# Side-chain swaps in a nanobody against a GIY-YIG domain protein

The target is a GIY-YIG domain-containing protein from Petrotogaceae: MNTGSYILLIKVKDDFEIDIRHRKVLIKEGLYAYIGSAMKNLHQRVGRHLTFKEKQNKQHWHIDKILEKEESQIIFVSMVPSLNRLEERISKKFSLSFDYIENFGSTDLRVKSNFYIIDDIDAFFQIIKTIVVKAQF

The starting binder is a nanobody (VHH): QVQLQESGGGLVQAGGSLRLSCAASGSNFRTILDGWYRQAPGKEREFVAAITSDGITVYRDSVKGRFTISRDNAKNTVYLQMNSLKPEDTAVYYCAAFVLVDDNVRYYWGQGTQVTVSS

The predicted pose of the binder on its target:
């Protein structure tokens, strides 16, 4: 199945600023999770994120502003095959455990963010386990 | 097609050490991220450690300071050095890799290697 949602675990090695919706946002050193969906070409979408820096793709998403930085690197990926977008459900689960970068991601979701601050890697993987039974490895 | 093969498991006394290896073979692939996972009898598979092609690492909290993940890019091999082993580390250890094939991400697992830590 080449449709569904995905979760990126990103390590930020040093602080940097990005511009989101005409605001400067400080991204501090640490671990972050990004939640997204692709209702076609899921594997290609995730591949685009993994190769963003080297291919110098044009920016389309807020996450591209993170991925372009030399300070950031994707260190884990989970794919969740589905006929439906699961971004909102996944983001709600993360919001129970983690703080977030406000107003990150699509404005058409009923969540505050798709970009979460991961201060507990074991808690992160517990959420992955509950969401992604078949695709978690 | 990529194949992953683990080696280096075995039986060791508590407090001992083991070094696991995971060799990747195949054609026309590029490894982006490698990881180690483990599964004890009656438990679900759990994350242990991961390393990127640039050497960025992340570890499960319970293994930080005891385990070290590393890679040799020339050999397409990732290693897990396991020190100060405890009976709780007893599991089948699996390597996993995210690779690019024609700009598509692919996800591969090894067959697993048994690690048994006796008290």

The site spans a target helix running through His43, Val46, Leu50 and Glu54, a largely hydrophobic strand from Gln73 to Met79, and a second helix bearing Phe125 and Lys129. Numbering is sequential along each chain, not by an antibody scheme. All structures and binding effects here are computed, not measured.

Each candidate makes one swap in the running best, which is initially the starting nanobody.

## 1. Arg30Ser

Binder Arg30, in CDR1, forms a salt bridge with target Glu54. When Arg30Ser is introduced, the predicted complex is weaker. The variant cannot be placed reliably on the target, but short, neutral serine probably forfeits the charge pairing.

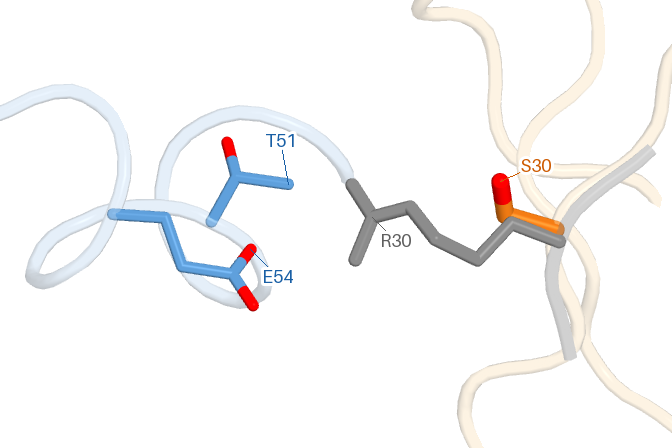
Arg30Ser near target Thr51 and Glu54, with the old side chain gray, the new one orange and target residues blue. The close-ups each come from a single predicted structure, whose polar contacts are dashed; the description keeps to bonds found in a majority of the models.

## 2. Thr52Trp

In CDR2, Thr52 hydrogen-bonds to target Gln73 and rests against it and Ile75. The modelled interaction between the target and the Thr52Trp variant suffers badly. No dependable structure emerges, though the indole may be too bulky to fit beside the strand.

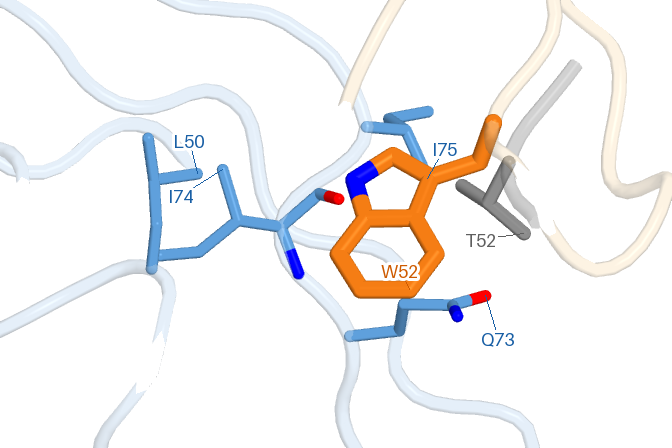
Thr52Trp with target Leu50, Gln73, Ile74 and Ile75.

## 3. Asn104Arg

Asn104, in CDR3, touches target Gln44 and hydrogen-bonds to it. In a word, the prediction for Asn104Arg is worse. Its contacts are uncertain, but long, charged arginine may be unable to reproduce a close pairing between two amides.

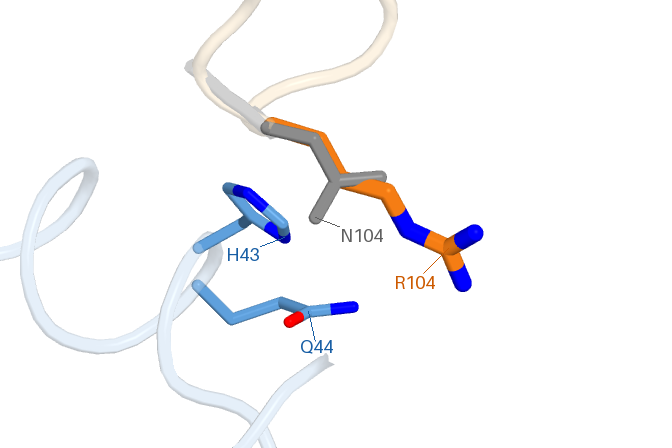
Asn104Arg with target His43 and Gln44.

## 4. Leu100Thr

Leu100, also in CDR3, lies against target Thr51. In the Leu100Thr variant, predicted recognition of the target is poorer. The binding geometry is unresolved, so a loss of nonpolar contact with the shorter threonine is only a plausible explanation.

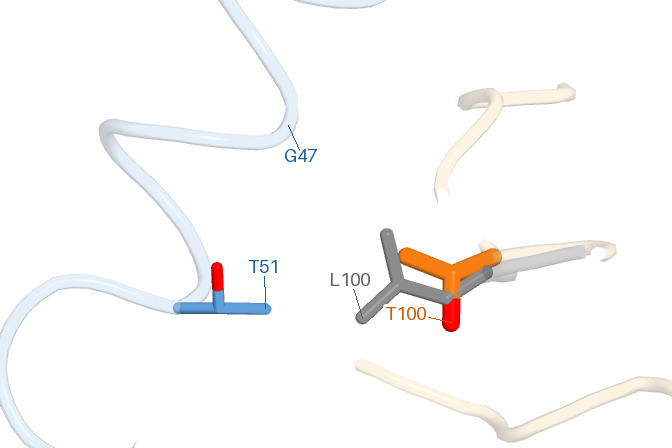
Leu100Thr with target Gly47 and Thr51.

## 5. Arg30Asn

This swap replaces the arginine paired with target Glu54 by an amide. The computed interaction of the Arg30Asn variant loses strength against the running best. There is no trustworthy model of its contacts, but the results for serine and asparagine together suggest that arginine's charge, reach or both matter.

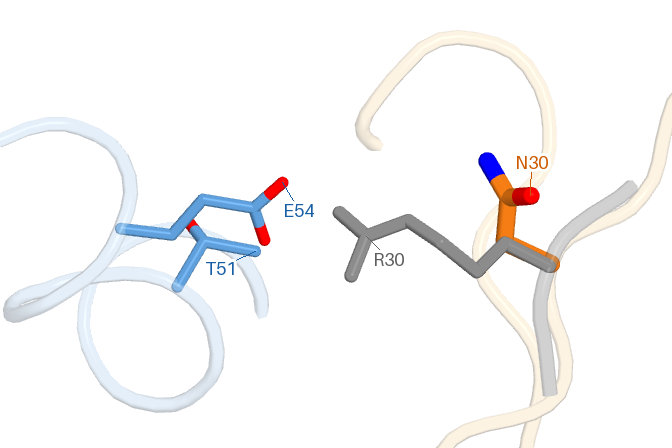
Arg30Asn with target Thr51 and Glu54.

## 6. Val105Gln

Val105, in CDR3, nestles among target His43, Val46, Leu50 and Met79. With Val105Gln in place, the binder is predicted to underperform the running best. Where glutamine sits is unclear, although burying its polar amide in this mostly nonpolar patch would likely be costly.

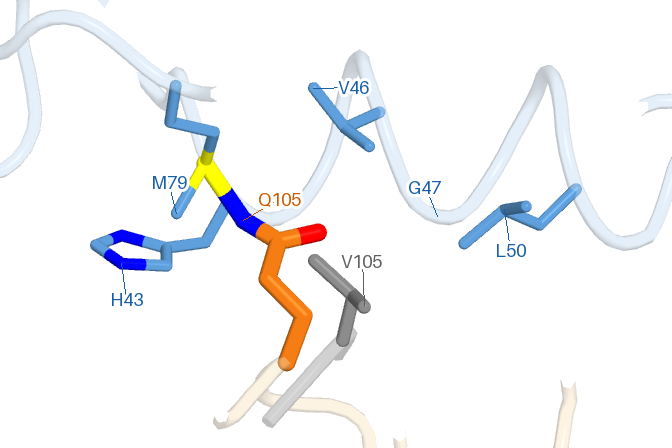
Val105Gln with target His43, Val46, Gly47, Leu50 and Met79.

## 7. Ile32Tyr

Ile32, in CDR1, touches only target Leu50. When Ile32Tyr is introduced, the modelled complex is tighter, and this candidate becomes the running best.

Tyrosine keeps the Leu50 contact and adds hydrogen bonds to that residue's backbone and to target Gln73. A ring tipped with a hydroxyl seems to suit a spot where nonpolar surface borders polar groups.

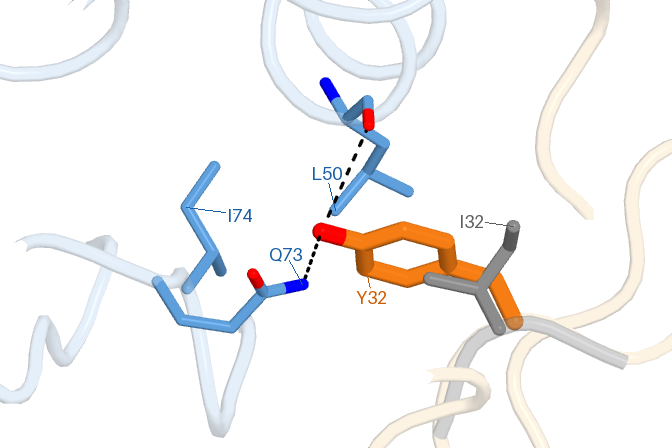
Ile32Tyr with target Leu50, Gln73 and Ile74.

## 8. Tyr32Gly

Tyr32Gly removes the side chain that now links target Leu50 and Gln73. The predicted interaction with the target suffers, so Tyr32 stays. Glycine makes no consistent contact and may also loosen CDR1. Binder Leu100 picks up a contact with target Leu50, apparently too little to compensate.

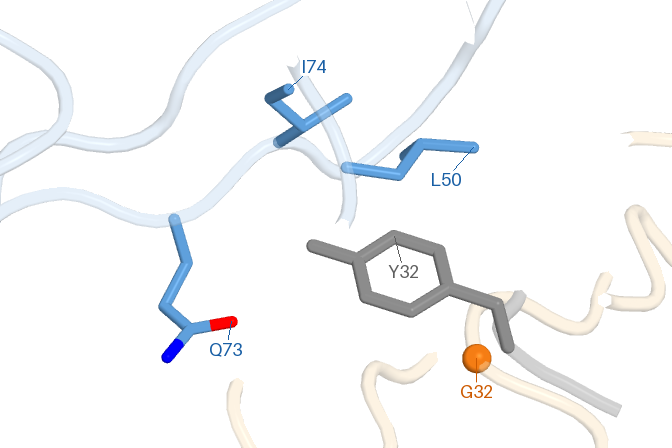
Tyr32Gly with target Leu50, Gln73 and Ile74.

## 9. Val105Phe

An aromatic ring replaces the valine beside target His43, Val46, Leu50 and Met79. Summed up briefly, Val105Phe is predicted to be far better, and it joins Tyr32 in the running best.

Phe105 covers target His43, Val46, Gly47 and Leu50, and its backbone hydrogen-bonds to His43. Lacking a side chain, Gly47 probably leaves a hollow in the helix surface that the ring can fill. Other contacts shift too: binder Leu33 reaches target Val77 and binder Phe98 reaches target Val46, while binder Thr52 no longer rests against target Gln73.

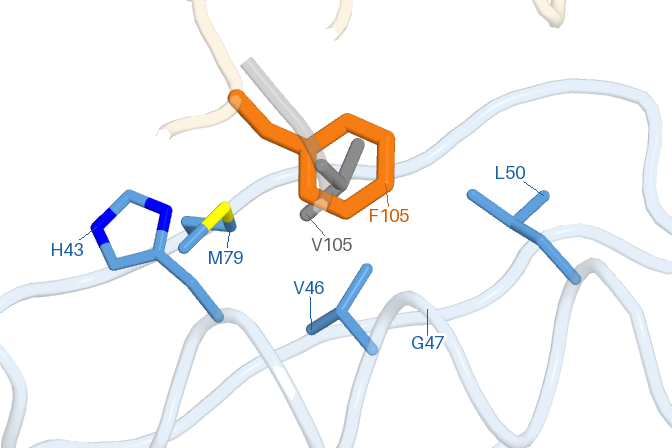
Val105Phe with target His43, Val46, Gly47, Leu50 and Met79.

## 10. Val58Ala

In the running best, CDR2 residue Val58 contacts target Leu31 and Ile75. In the Val58Ala variant, predicted recognition of the target is essentially intact. Alanine only grazes Ile75, which suggests that valine's contacts contribute little. With no clear gain, the running best keeps Val58.

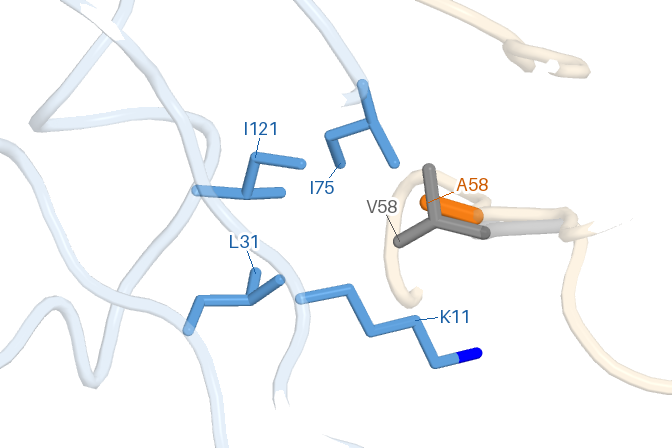
Val58Ala with target Lys11, Leu31, Ile75 and Ile121.

## 11. Phe105Leu

Binder Phe105 spreads across target His43, Val46, Gly47 and Leu50. The computed interaction of the Phe105Leu variant loses a great deal of strength against the running best.

Leucine holds Val46 and Leu50 but misses His43 and Gly47, and binder Phe98 loses touch with target Val46 and Leu50. Hydrophobicity alone appears insufficient here, and the ring's breadth and flatness probably count.

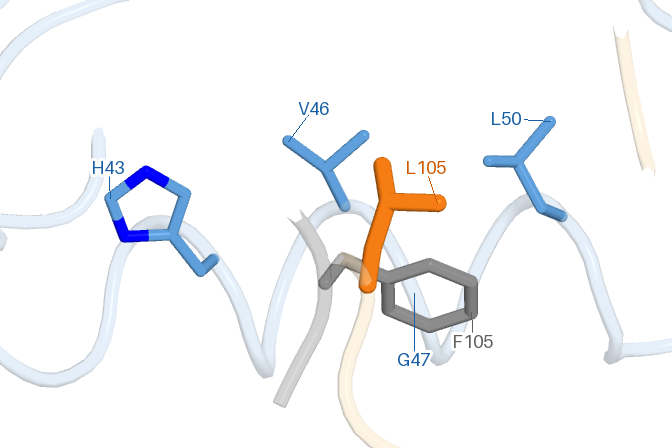
Phe105Leu, with the old binder laid onto the new pose, beside target His43, Val46, Gly47 and Leu50.

## 12. Tyr107Met

Tyr107, in CDR3, lies against target Phe76, Val77 and Phe137 and hydrogen-bonds to the Val77 backbone. With Tyr107Met in place, the binder is expected to fall far short of the running best.

Methionine merely brushes Val77, and binder Leu33 parts from target Phe76 and Val77. Losing the ring and hydroxyl likely weakens the hold on the strand, though this swap cannot separate their contributions.

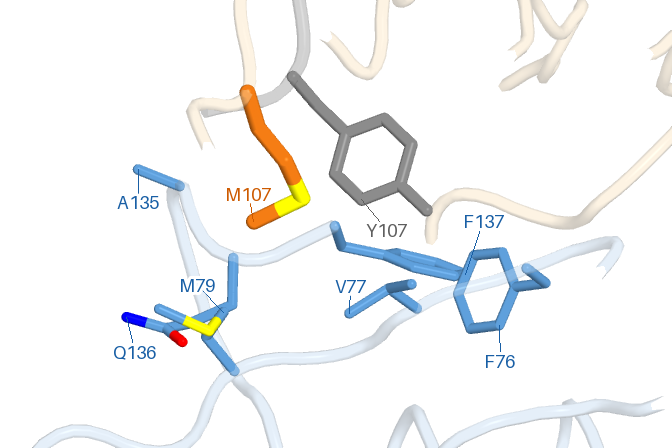
Tyr107Met with target Phe76, Val77, Met79, Ala135, Gln136 and Phe137.

## 13. Thr52Asn

In the running best, binder Thr52 touches only target Ile75. When Thr52Asn is introduced, the predicted complex is tighter, and the swap is carried forward with Tyr32 and Phe105.

Asparagine keeps the Ile75 contact and hydrogen-bonds to target Gln73 and the Ile74 backbone. Its compact amide, both donor and acceptor, seems well matched to the strand's polar groups. Nearby, binder Ile56 gains contacts with target Lys11 and Ile75.

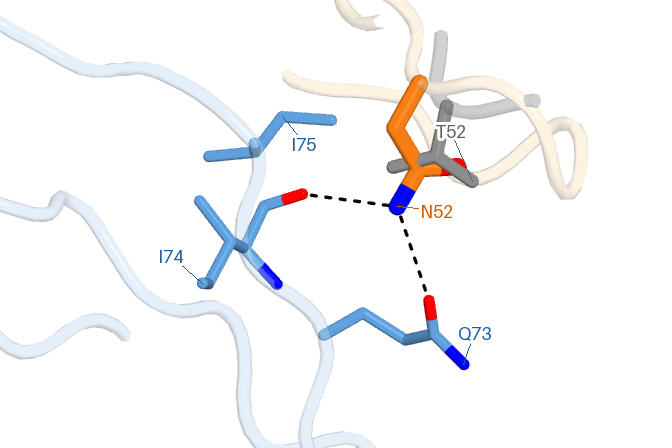
Thr52Asn with target Gln73, Ile74 and Ile75.

## 14. Phe98Tyr

Phe98, in CDR3, sits among target Val46, Leu50, Val77 and Met79. The modelled interaction between the target and the Phe98Tyr variant suffers, so Phe98 stays.

Tyrosine retains all these contacts except Val77, but its hydroxyl finds no hydrogen-bond partner on the target. Binder Phe105 also stops resting against target His43. A polar group is probably hard to accommodate in this hydrophobic cluster.

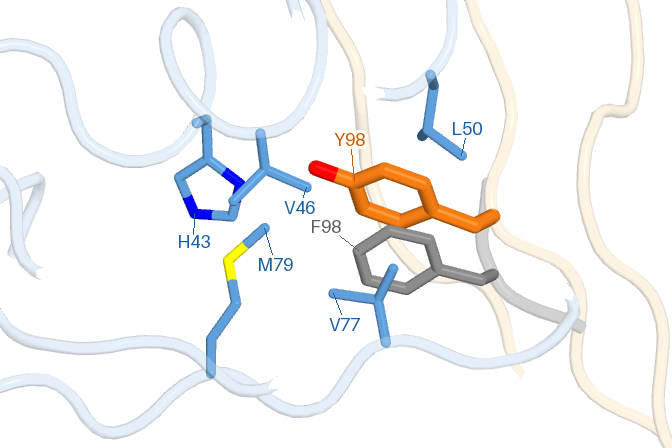
Phe98Tyr with target His43, Val46, Leu50, Val77 and Met79.

## 15. Asn52Trp

Binder Asn52 hydrogen-bonds to target Gln73 and the Ile74 backbone while touching Ile75. Put briefly, the prediction for Asn52Trp is far worse. The variant has no reliable placement, but tryptophan fares badly whether it replaces threonine or asparagine, which points to limited room.

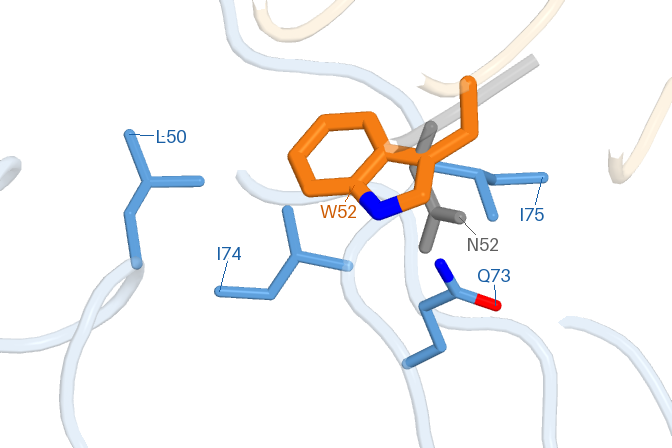
Asn52Trp with target Leu50, Gln73, Ile74 and Ile75.

## 16. Phe105Val

This swap returns the starting valine to the place where the ring covers target His43, Val46, Gly47 and Leu50. In the Phe105Val variant, predicted recognition of the target is much poorer.

Valine touches target His43, Val46 and Met79 but not Gly47 or Leu50. It still makes a backbone hydrogen bond with His43, so the missing ring surface is the likelier cause.

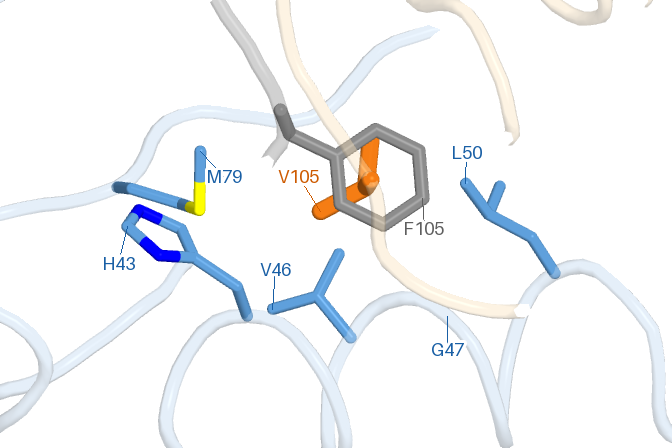
Phe105Val with target His43, Val46, Gly47, Leu50 and Met79.

## The best design and what the target favors

The best design overall carries Ile32Tyr, Thr52Asn and Val105Phe: QVQLQESGGGLVQAGGSLRLSCAASGSNFRTYLDGWYRQAPGKEREFVAAINSDGITVYRDSVKGRFTISRDNAKNTVYLQMNSLKPEDTAVYYCAAFVLVDDNFRYYWGQGTQVTVSS

It is predicted to bind far better than the starting nanobody, and its interface is modelled with confidence.

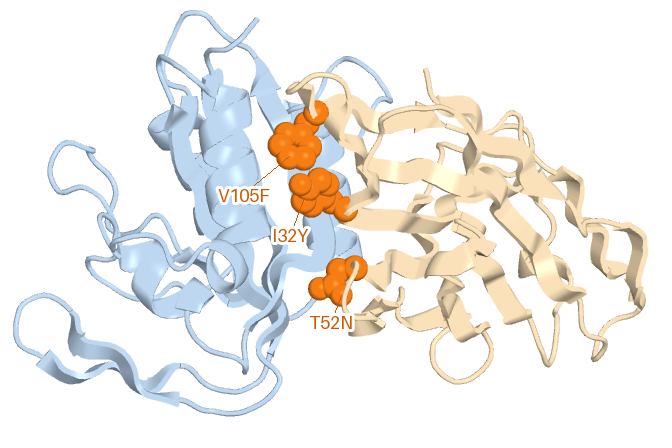
The whole final complex, with the target pale blue, the binder pale orange and side chains that differ from the start as orange spheres.

Above all, the predictions favor aromatic CDR3 side chains over the target's hydrophobic helix and strand. Binder position 105 does best with phenylalanine across target Gly47 and Leu50, position 107 with tyrosine bonded to the target Val77 backbone, and position 98 with a ring that has no hydroxyl.

Around this core, they favor well-fitted polar groups: a compact asparagine at binder position 52 for target Gln73 and Ile74, and arginine at 30 for target Glu54. Tyrosine is preferred at 32, although in the final model it rests against target Leu50 and Thr51 without its earlier hydrogen bonds, so its ring may matter more than its hydroxyl. Binder position 58 tolerates alanine, while Leu100 and Asn104 are each preferred to the one alternative tried in the starting design.

The swaps to avoid, by these predictions, are tryptophan at binder position 52, smaller aliphatic or polar side chains at 105, methionine at 107, tyrosine at 98, glycine at 32 and short neutral residues at 30.